# Substitutions in a nanobody against a YCII-related protein

The target is a YCII-related domain-containing protein from Pseudomonadota. Its binding site is mostly helical, with neighbouring loops, and mixes acidic and polar side chains with small hydrophobic patches.

Target sequence: MPVWADYKKQAEERGSLACEMFAVISTPVEPPEKLREVLPDHLKYQSELEKEGKLVMAGPLSDLSGTQMEGVGLIIYRASTLEQATQMANMDPMHSSGTRSYTIQRWLVNEGSFQIDIKFAAQRVSI

Starting nanobody (VHH) sequence: DVQLQASGGGSVQAGGSLRLSCVASQNTDSFPAIGWYRQVPGSQRERVALIFNGRPLYAGSVEGRFTISRDNAKNSIYLQMNNLKPEDSAVYYCRATNDYQYWGQGTQVTVSS

Backbone model:
Amino acid sequence: MPVWADYKKQAEERGSLACEMFAVISTPVEPPEKLREVLPDHLKYQSELEKEGKLVMAGPLSDLSGTQMEGVGLIIYRASTLEQATQMANMDPMHSSGTRSYTIQRWLVNEGSFQIDIKFAAQRVSI
Amino acid sequence: DVQLQASGGGSVQAGGSLRLSCVASQNTDSFPAIGWYRQVPGSQRERVALIFNGRPLYAGSVEGRFTISRDNAKNSIYLQMNNLKPEDSAVYYCRATNDYQYWGQGTQVTVSS
């Protein structure tokens, strides 16, 4: 099993993006009504992280069949270290309140793309 | 750096009451979330009650029976547990959270039928 730092260096040397992000899998541990008690605090926190450029993206995952919502969420942070990203996850109201549990892992983004459409006169951005 | 000392566990008969105490090494209102979890062997720790941004949150199974409170002058939080049931038997842990999570030592609560 290669050491993370060595793998990342190899990815950089072969020209991959090798941009480190942090993937959080957030799972409910309380019933939906208890999650609703904390949801406004969570959304405010997510909005602040987004404004600071620390929240790359977030949203729910389906179940394995793709037909049901099971309440599991994927959150991607931009952070300098796993420790910093873990601190961000701990401060999420859903996690600090004990309403959801989470796991967090380093995610090495090597390839991908975004396409952005910008309309000047309409002052609209779309993806 | 943050220390939490839990106490007040013990054995009671069903229907009885206990009061848990948790003393923190610093002011308890410095934590966005502070309160109580419990664990039965072989299971994950579960939320019981906590003070989250100044308001209490309770697990559904204890709502109406347990009351969390805070005494800032003593750097303490309390869990008043009334009408105890055998299902409430567990090790109870005090937890405080900011950008780090802090756990106290457990205190055993045993409720016999």

Residues are numbered sequentially along each chain, not by an antibody scheme. Every structure and binding outcome here is computed, and none is measured.

At the start, the binder's CDR2 faces target Lys34, Glu37, Val38, Asp41, Pro93 and Ser97, while CDR3 meets the stretch from target Glu83 to Ser96. Each candidate is built on, and compared with, the parent: the best design so far.

## F52Y

Here's what F52Y does to this binder: it lowers predicted affinity. In CDR2, Phe52 rests against target Val38, Asp41, Pro93 and Ser97. Tyrosine keeps the Ser97 packing and hydrogen-bonds to Asp41, but binder Arg55 loses its bonds to target Asp41 and Glu37, and binder Arg47 its bond to target Thr99. The new hydroxyl may compete with Arg55.

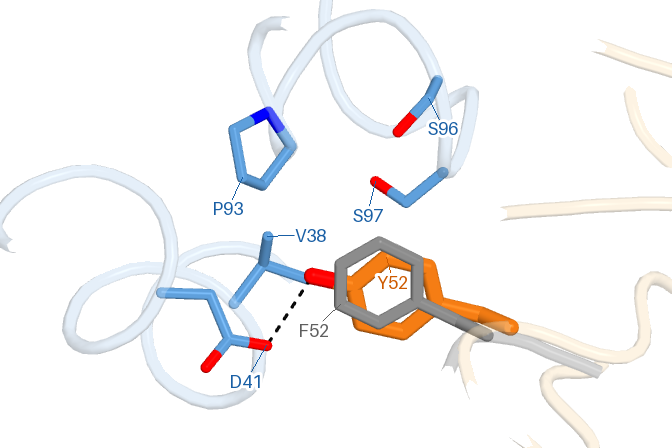
F52Y, with the old side chain gray, the new one orange, and target Val38, Asp41, Pro93, Ser96 and Ser97 blue. In every panel, a dashed line is a polar contact in that particular model; the discussion ignores those that don't recur across predictions.

## A33V+L57W

Applied to this binder, A33V+L57W is predicted to be highly detrimental to binding. In the parent, CDR1 Ala33 touches target Ser96 and CDR2 Leu57 touches target Glu37. Either larger side chain might crowd the interface, but the candidate has no reliable pose to confirm this.

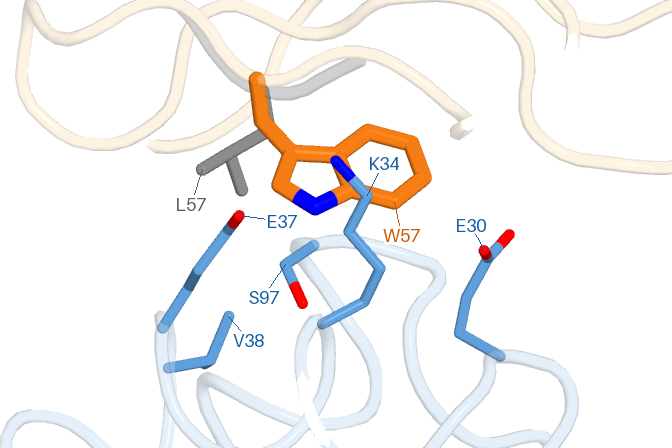
L57W laid onto the parent's pose, near target Lys34, Glu37 and Val38.

## R55I

R55I is expected to weaken binding greatly. Arg55 in CDR2 forms a salt bridge with target Asp41 and a hydrogen bond to the target's Glu37 backbone. Isoleucine's side chain can supply neither, which plausibly explains why the binder can no longer be placed with confidence.

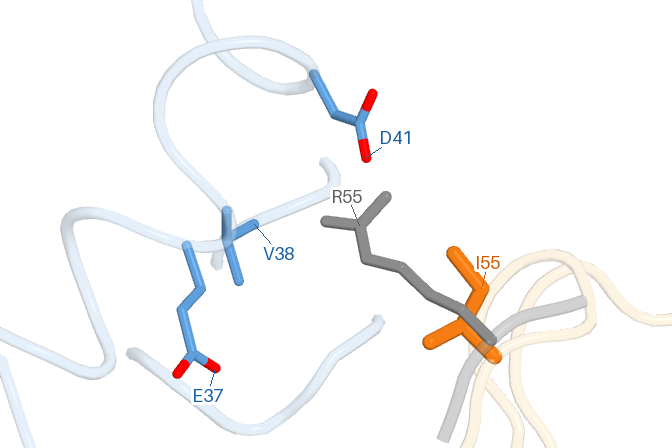
R55I beside target Glu37, Val38 and Asp41.

## A33L+D99L

Status of A33L+D99L: predicted affinity sharply diminished versus the parent. Binder Ala33 lies against target Ser96, while CDR3 Asp99 contacts target Gln87, Asn90 and Met91. With both turned to leucine, the binding geometry is uncertain, and neither substitution can be singled out.

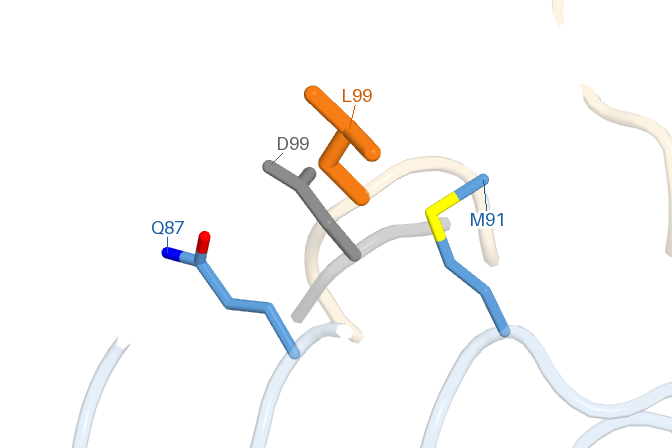
D99L beside target Gln87 and Met91.

## F52L

Carrying F52L, the modelled complex appears far less stable than the parent. Leucine is hydrophobic but smaller than phenylalanine, and in this parent it may fit the patch around target Val38 and Pro93 poorly. No dependable pose emerges to check that idea.

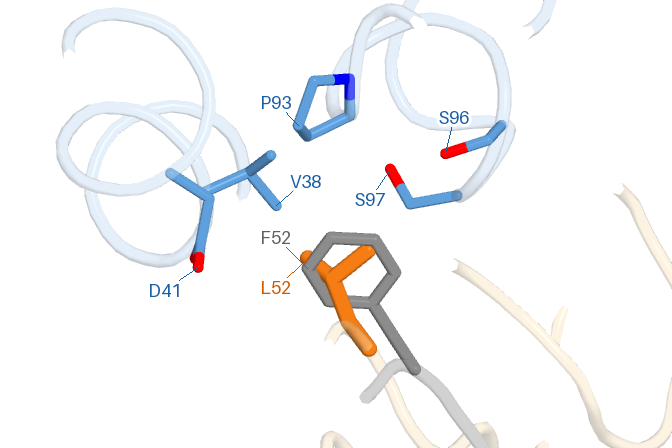
F52L among target Val38, Asp41, Pro93 and Ser97.

## L50F+Y58F

Here's what L50F+Y58F does: it lowers predicted affinity. In CDR2, Leu50 sits against target Ser97, whereas phenylalanine only grazes target Ser96 and Ser97. Binder position 58 keeps its backbone hydrogen bond to target Lys34, and binder Thr97 gains contact with target Asn90. A poorly fitting ring at 50 is a possible cause.

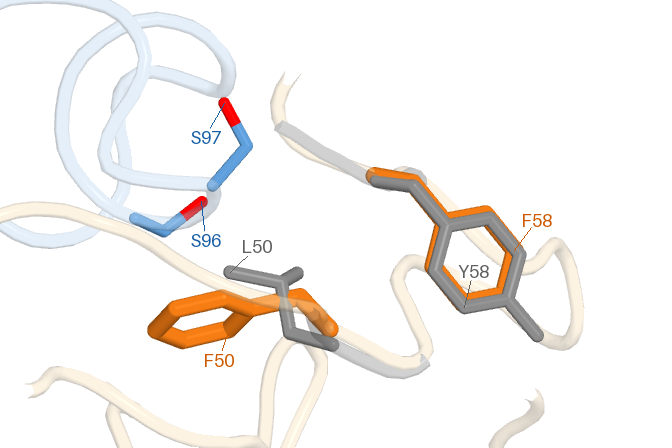
L50F+Y58F with target Ser96 and Ser97.

## R55S+L57M+T97N

R55S+L57M+T97N is predicted to be strongly detrimental to binding. Serine cannot reproduce binder Arg55's salt bridge, and the other substitutions alter side chains that meet target Glu37 and Ser96. The new contacts are unresolved, though the result echoes R55I.

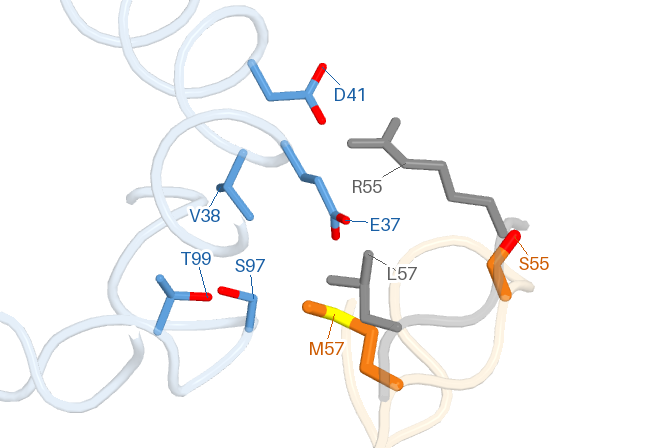
R55S and L57M near target Glu37, Val38, Asp41 and Ser97.

## F52L+N53T+A59I

F52L+N53T+A59I is expected to weaken binding severely. In the parent's CDR2, Asn53 only brushes target Asp41, and Ala59 hardly reaches target Glu30 and Lys34. Changing them does not rescue F52L, and the binder's placement is again uncertain.

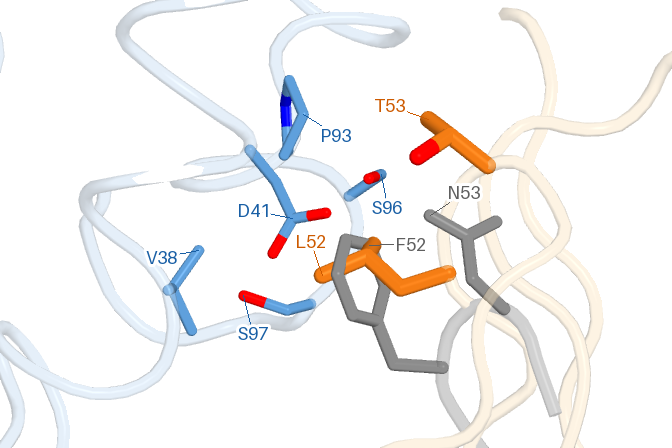
F52L and N53T near target Val38, Asp41 and Pro93.

## L57S

Status of L57S: computed affinity far below the parent's. Binder Leu57 leans on target Glu37, and small, polar serine removes most of that nonpolar surface. The leucine may help seat CDR2, although the candidate gives no trustworthy pose to inspect.

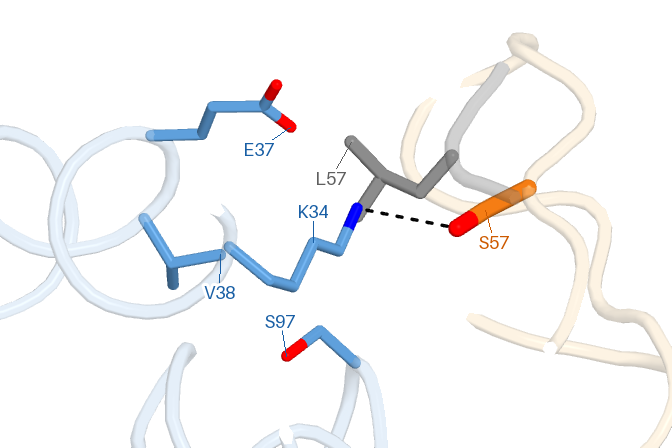
L57S near target Lys34, Glu37, Val38 and Ser97.

## A59T

Carrying A59T, the modelled complex appears more stable than the parent. Where alanine scarcely reaches the target, threonine both nestles against target Glu30 and hydrogen-bonds to it. A hydroxyl suits a carboxylate, and this gain seems to outweigh binder Leu57's lost contact with target Glu37. This candidate becomes the parent.

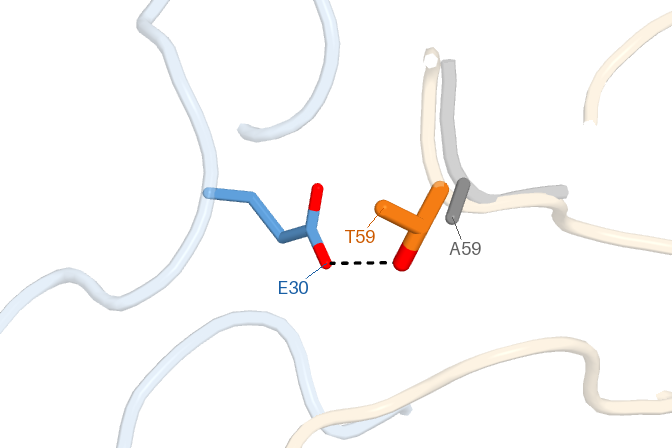
A59T beside target Glu30.

## T97V+D99E

Here's what T97V+D99E does: it raises predicted affinity. In CDR3, Val97 keeps threonine's contact with target Ser96 and adds target Asn90. Glu99, like aspartate, lies against target Gln87 and Met91 and bonds through its backbone to Asn90. Binder Arg95 also regains a starting hydrogen bond to the target's His95 backbone. Valine's extra packing may help, but it is not tested alone. Both substitutions carry forward.

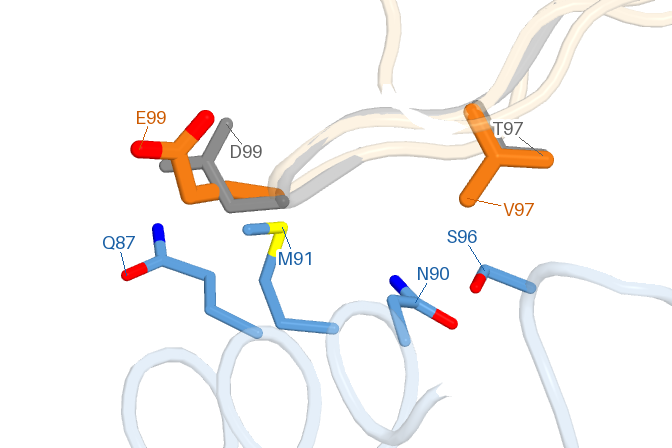
T97V+D99E with target Gln87, Asn90, Met91 and Ser96.

## F52Y+Y58E

Applied to this parent, F52Y+Y58E is predicted to be detrimental to binding. Binder Glu58 preserves the backbone bond to target Lys34. Binder Tyr52 again hydrogen-bonds to target Asp41 while binder Arg55 loses both its bonds, supporting the idea of competition. Binder Pro32 also loses touch with target Met91.

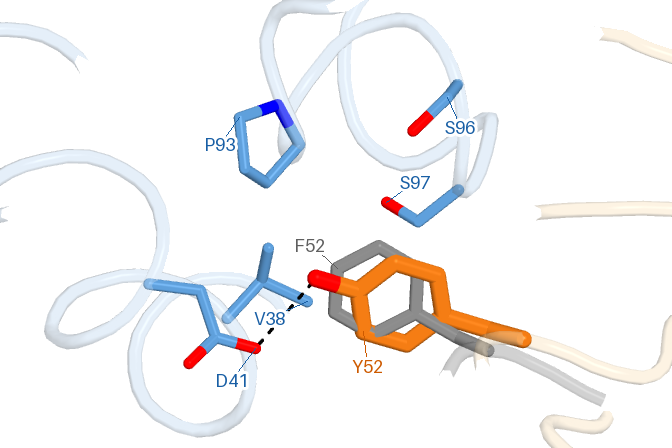
F52Y among target Val38, Asp41, Pro93 and Ser97.

## L50A+F52L+R95K

L50A+F52L+R95K is expected to improve binding. Binder Ala50 still touches target Ser97, Leu52 covers the same patch as phenylalanine, and binder Leu57 gains contact with target Val38. In CDR3, Lys95 gives up arginine's bonds to the target backbone.

F52L alone fares badly in the starting design, so its effect appears to depend on context. A smaller residue at 50 might let CDR2 settle differently, but the contacts do not establish this. All three substitutions enter the parent.

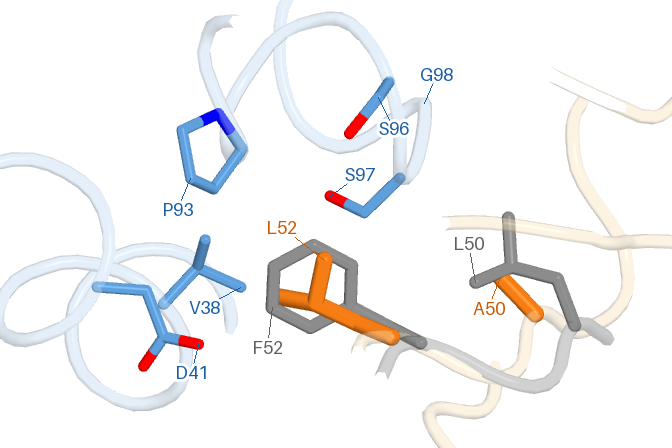
L50A and F52L near target Val38, Asp41, Pro93 and Ser97.

## P32I

Status of P32I: predicted affinity about the same as the parent's. In CDR1, isoleucine keeps proline's contact with target Met91 and also reaches target Ser96. The added contact brings no clear benefit, and proline stays.

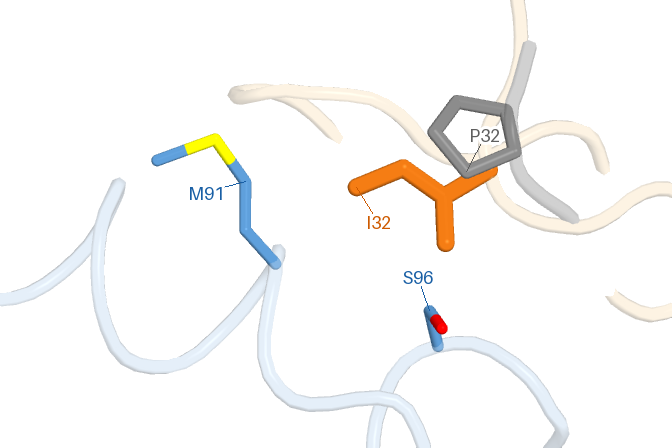
P32I beside target Met91 and Ser96.

## I34M+E99Y

Carrying I34M+E99Y, the modelled complex appears about as stable as the parent. CDR1 position 34 makes no consistent target contact either way. Binder Tyr99 reproduces glutamate's contacts, suggesting that a negative charge there is dispensable. Neither substitution is kept.

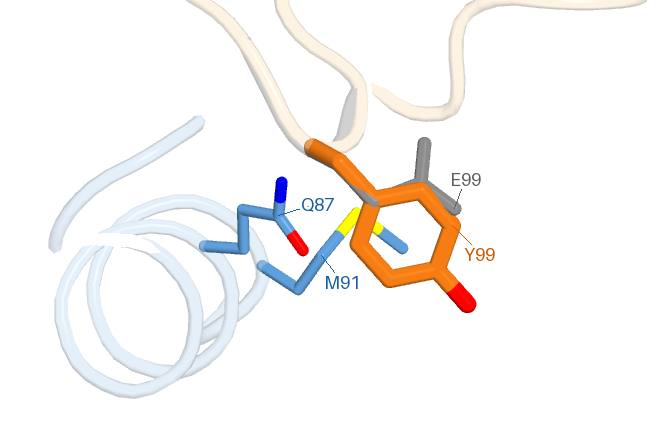
E99Y beside target Gln87 and Met91.

## L52H+R55Y+E99T

Here's what L52H+R55Y+E99T does: it greatly lowers predicted affinity. Binder His52 loses leucine's contact with target Val38, and binder Tyr55 makes no lasting contact in place of arginine's bonds. Thr99 retains its position's contacts, so the damage probably lies in CDR2, despite a new hydrogen bond from binder Asn53 to target Asp41.

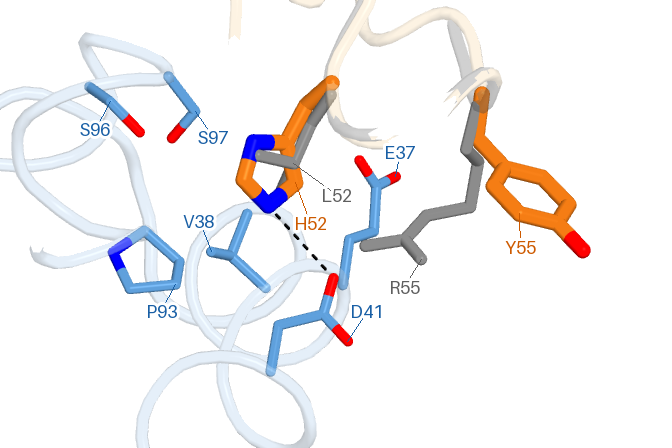
L52H and R55Y near target Glu37, Val38, Asp41 and Pro93.

## R55Y+V97L+E99F

R55Y+V97L+E99F is predicted to be very harmful to binding. It removes the arginine paired with target Asp41 and enlarges the CDR3 side chains near target Asn90. The pose is too uncertain to interpret, but earlier candidates suggest that losing Arg55 could suffice.

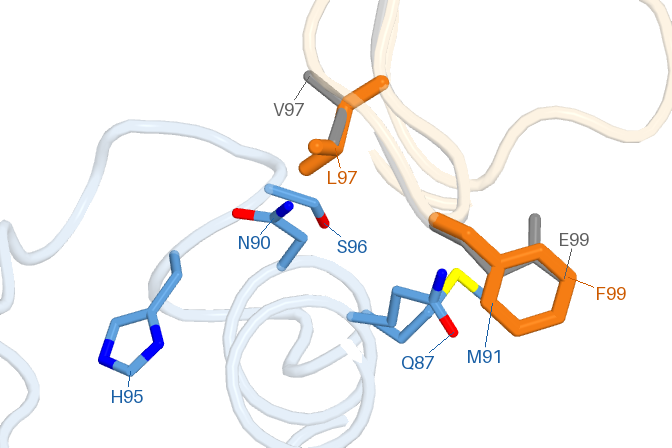
V97L and E99F laid onto the parent's pose, near target Gln87, Asn90, Met91 and Ser96.

## A50Y+Y100F

A50Y+Y100F is expected to weaken binding greatly. In CDR3, Tyr100 hydrogen-bonds to target Glu83 and Gln87; phenylalanine, lacking the hydroxyl, merely rests against Gln87. Binder Tyr50 still meets target Ser97, but binder Leu57 loses target Val38 and binder Thr59 loses its hydrogen bond to target Glu30. Both the missing hydroxyl and added bulk may contribute.

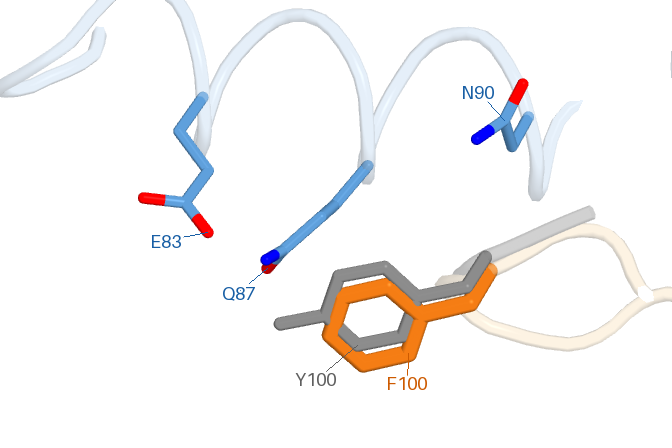
Y100F beside target Glu83, Gln87 and Asn90.

## The resulting design

The best design carries L50A+F52L+A59T+R95K+T97V+D99E. It is predicted to bind far better than the starting nanobody, and its interface is modelled with confidence.

Final sequence: DVQLQASGGGSVQAGGSLRLSCVASQNTDSFPAIGWYRQVPGSQRERVAAILNGRPLYTGSVEGRFTISRDNAKNSIYLQMNNLKPEDSAVYYCKAVNEYQYWGQGTQVTVSS

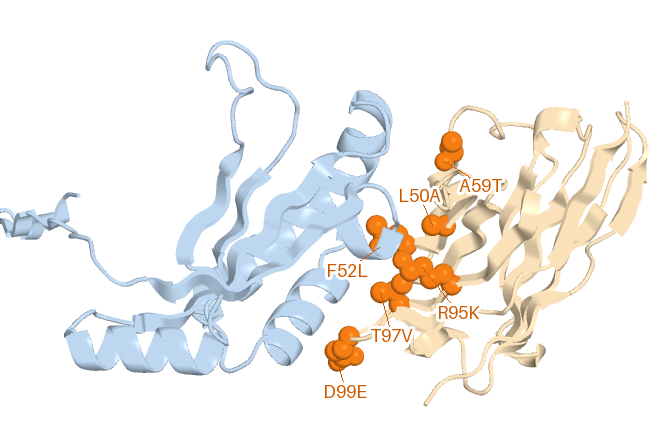
The final complex, with the target pale blue, the binder pale orange and side chains that differ from the start as orange spheres.

## What this target wants from a binder

The predictions favor polar partners for the target's acidic residues: binder Arg55 for target Asp41, Thr59 for target Glu30 and, less certainly, Tyr100 for target Glu83. In the binder's framework, Arg47 and Glu63 form salt bridges with target Glu30 and Lys34 respectively, though neither is varied.

Around these, they favor nonpolar binder side chains: Leu57 against target Glu37 and Val38, Ala33 and Val97 against target Ser96, and Ala50 together with Leu52 near target Ser97. The preferences at 33, 50 and 97 rest on combined substitutions, and Leu52 succeeds only in company. Binder positions 32 and 99 appear more tolerant.

In the binder, the predictions argue against replacing Arg55, putting tyrosine at 52 or shrinking Leu57 to serine. More tentatively, they disfavor added bulk at 33 or 50 and loss of the Tyr100 hydroxyl.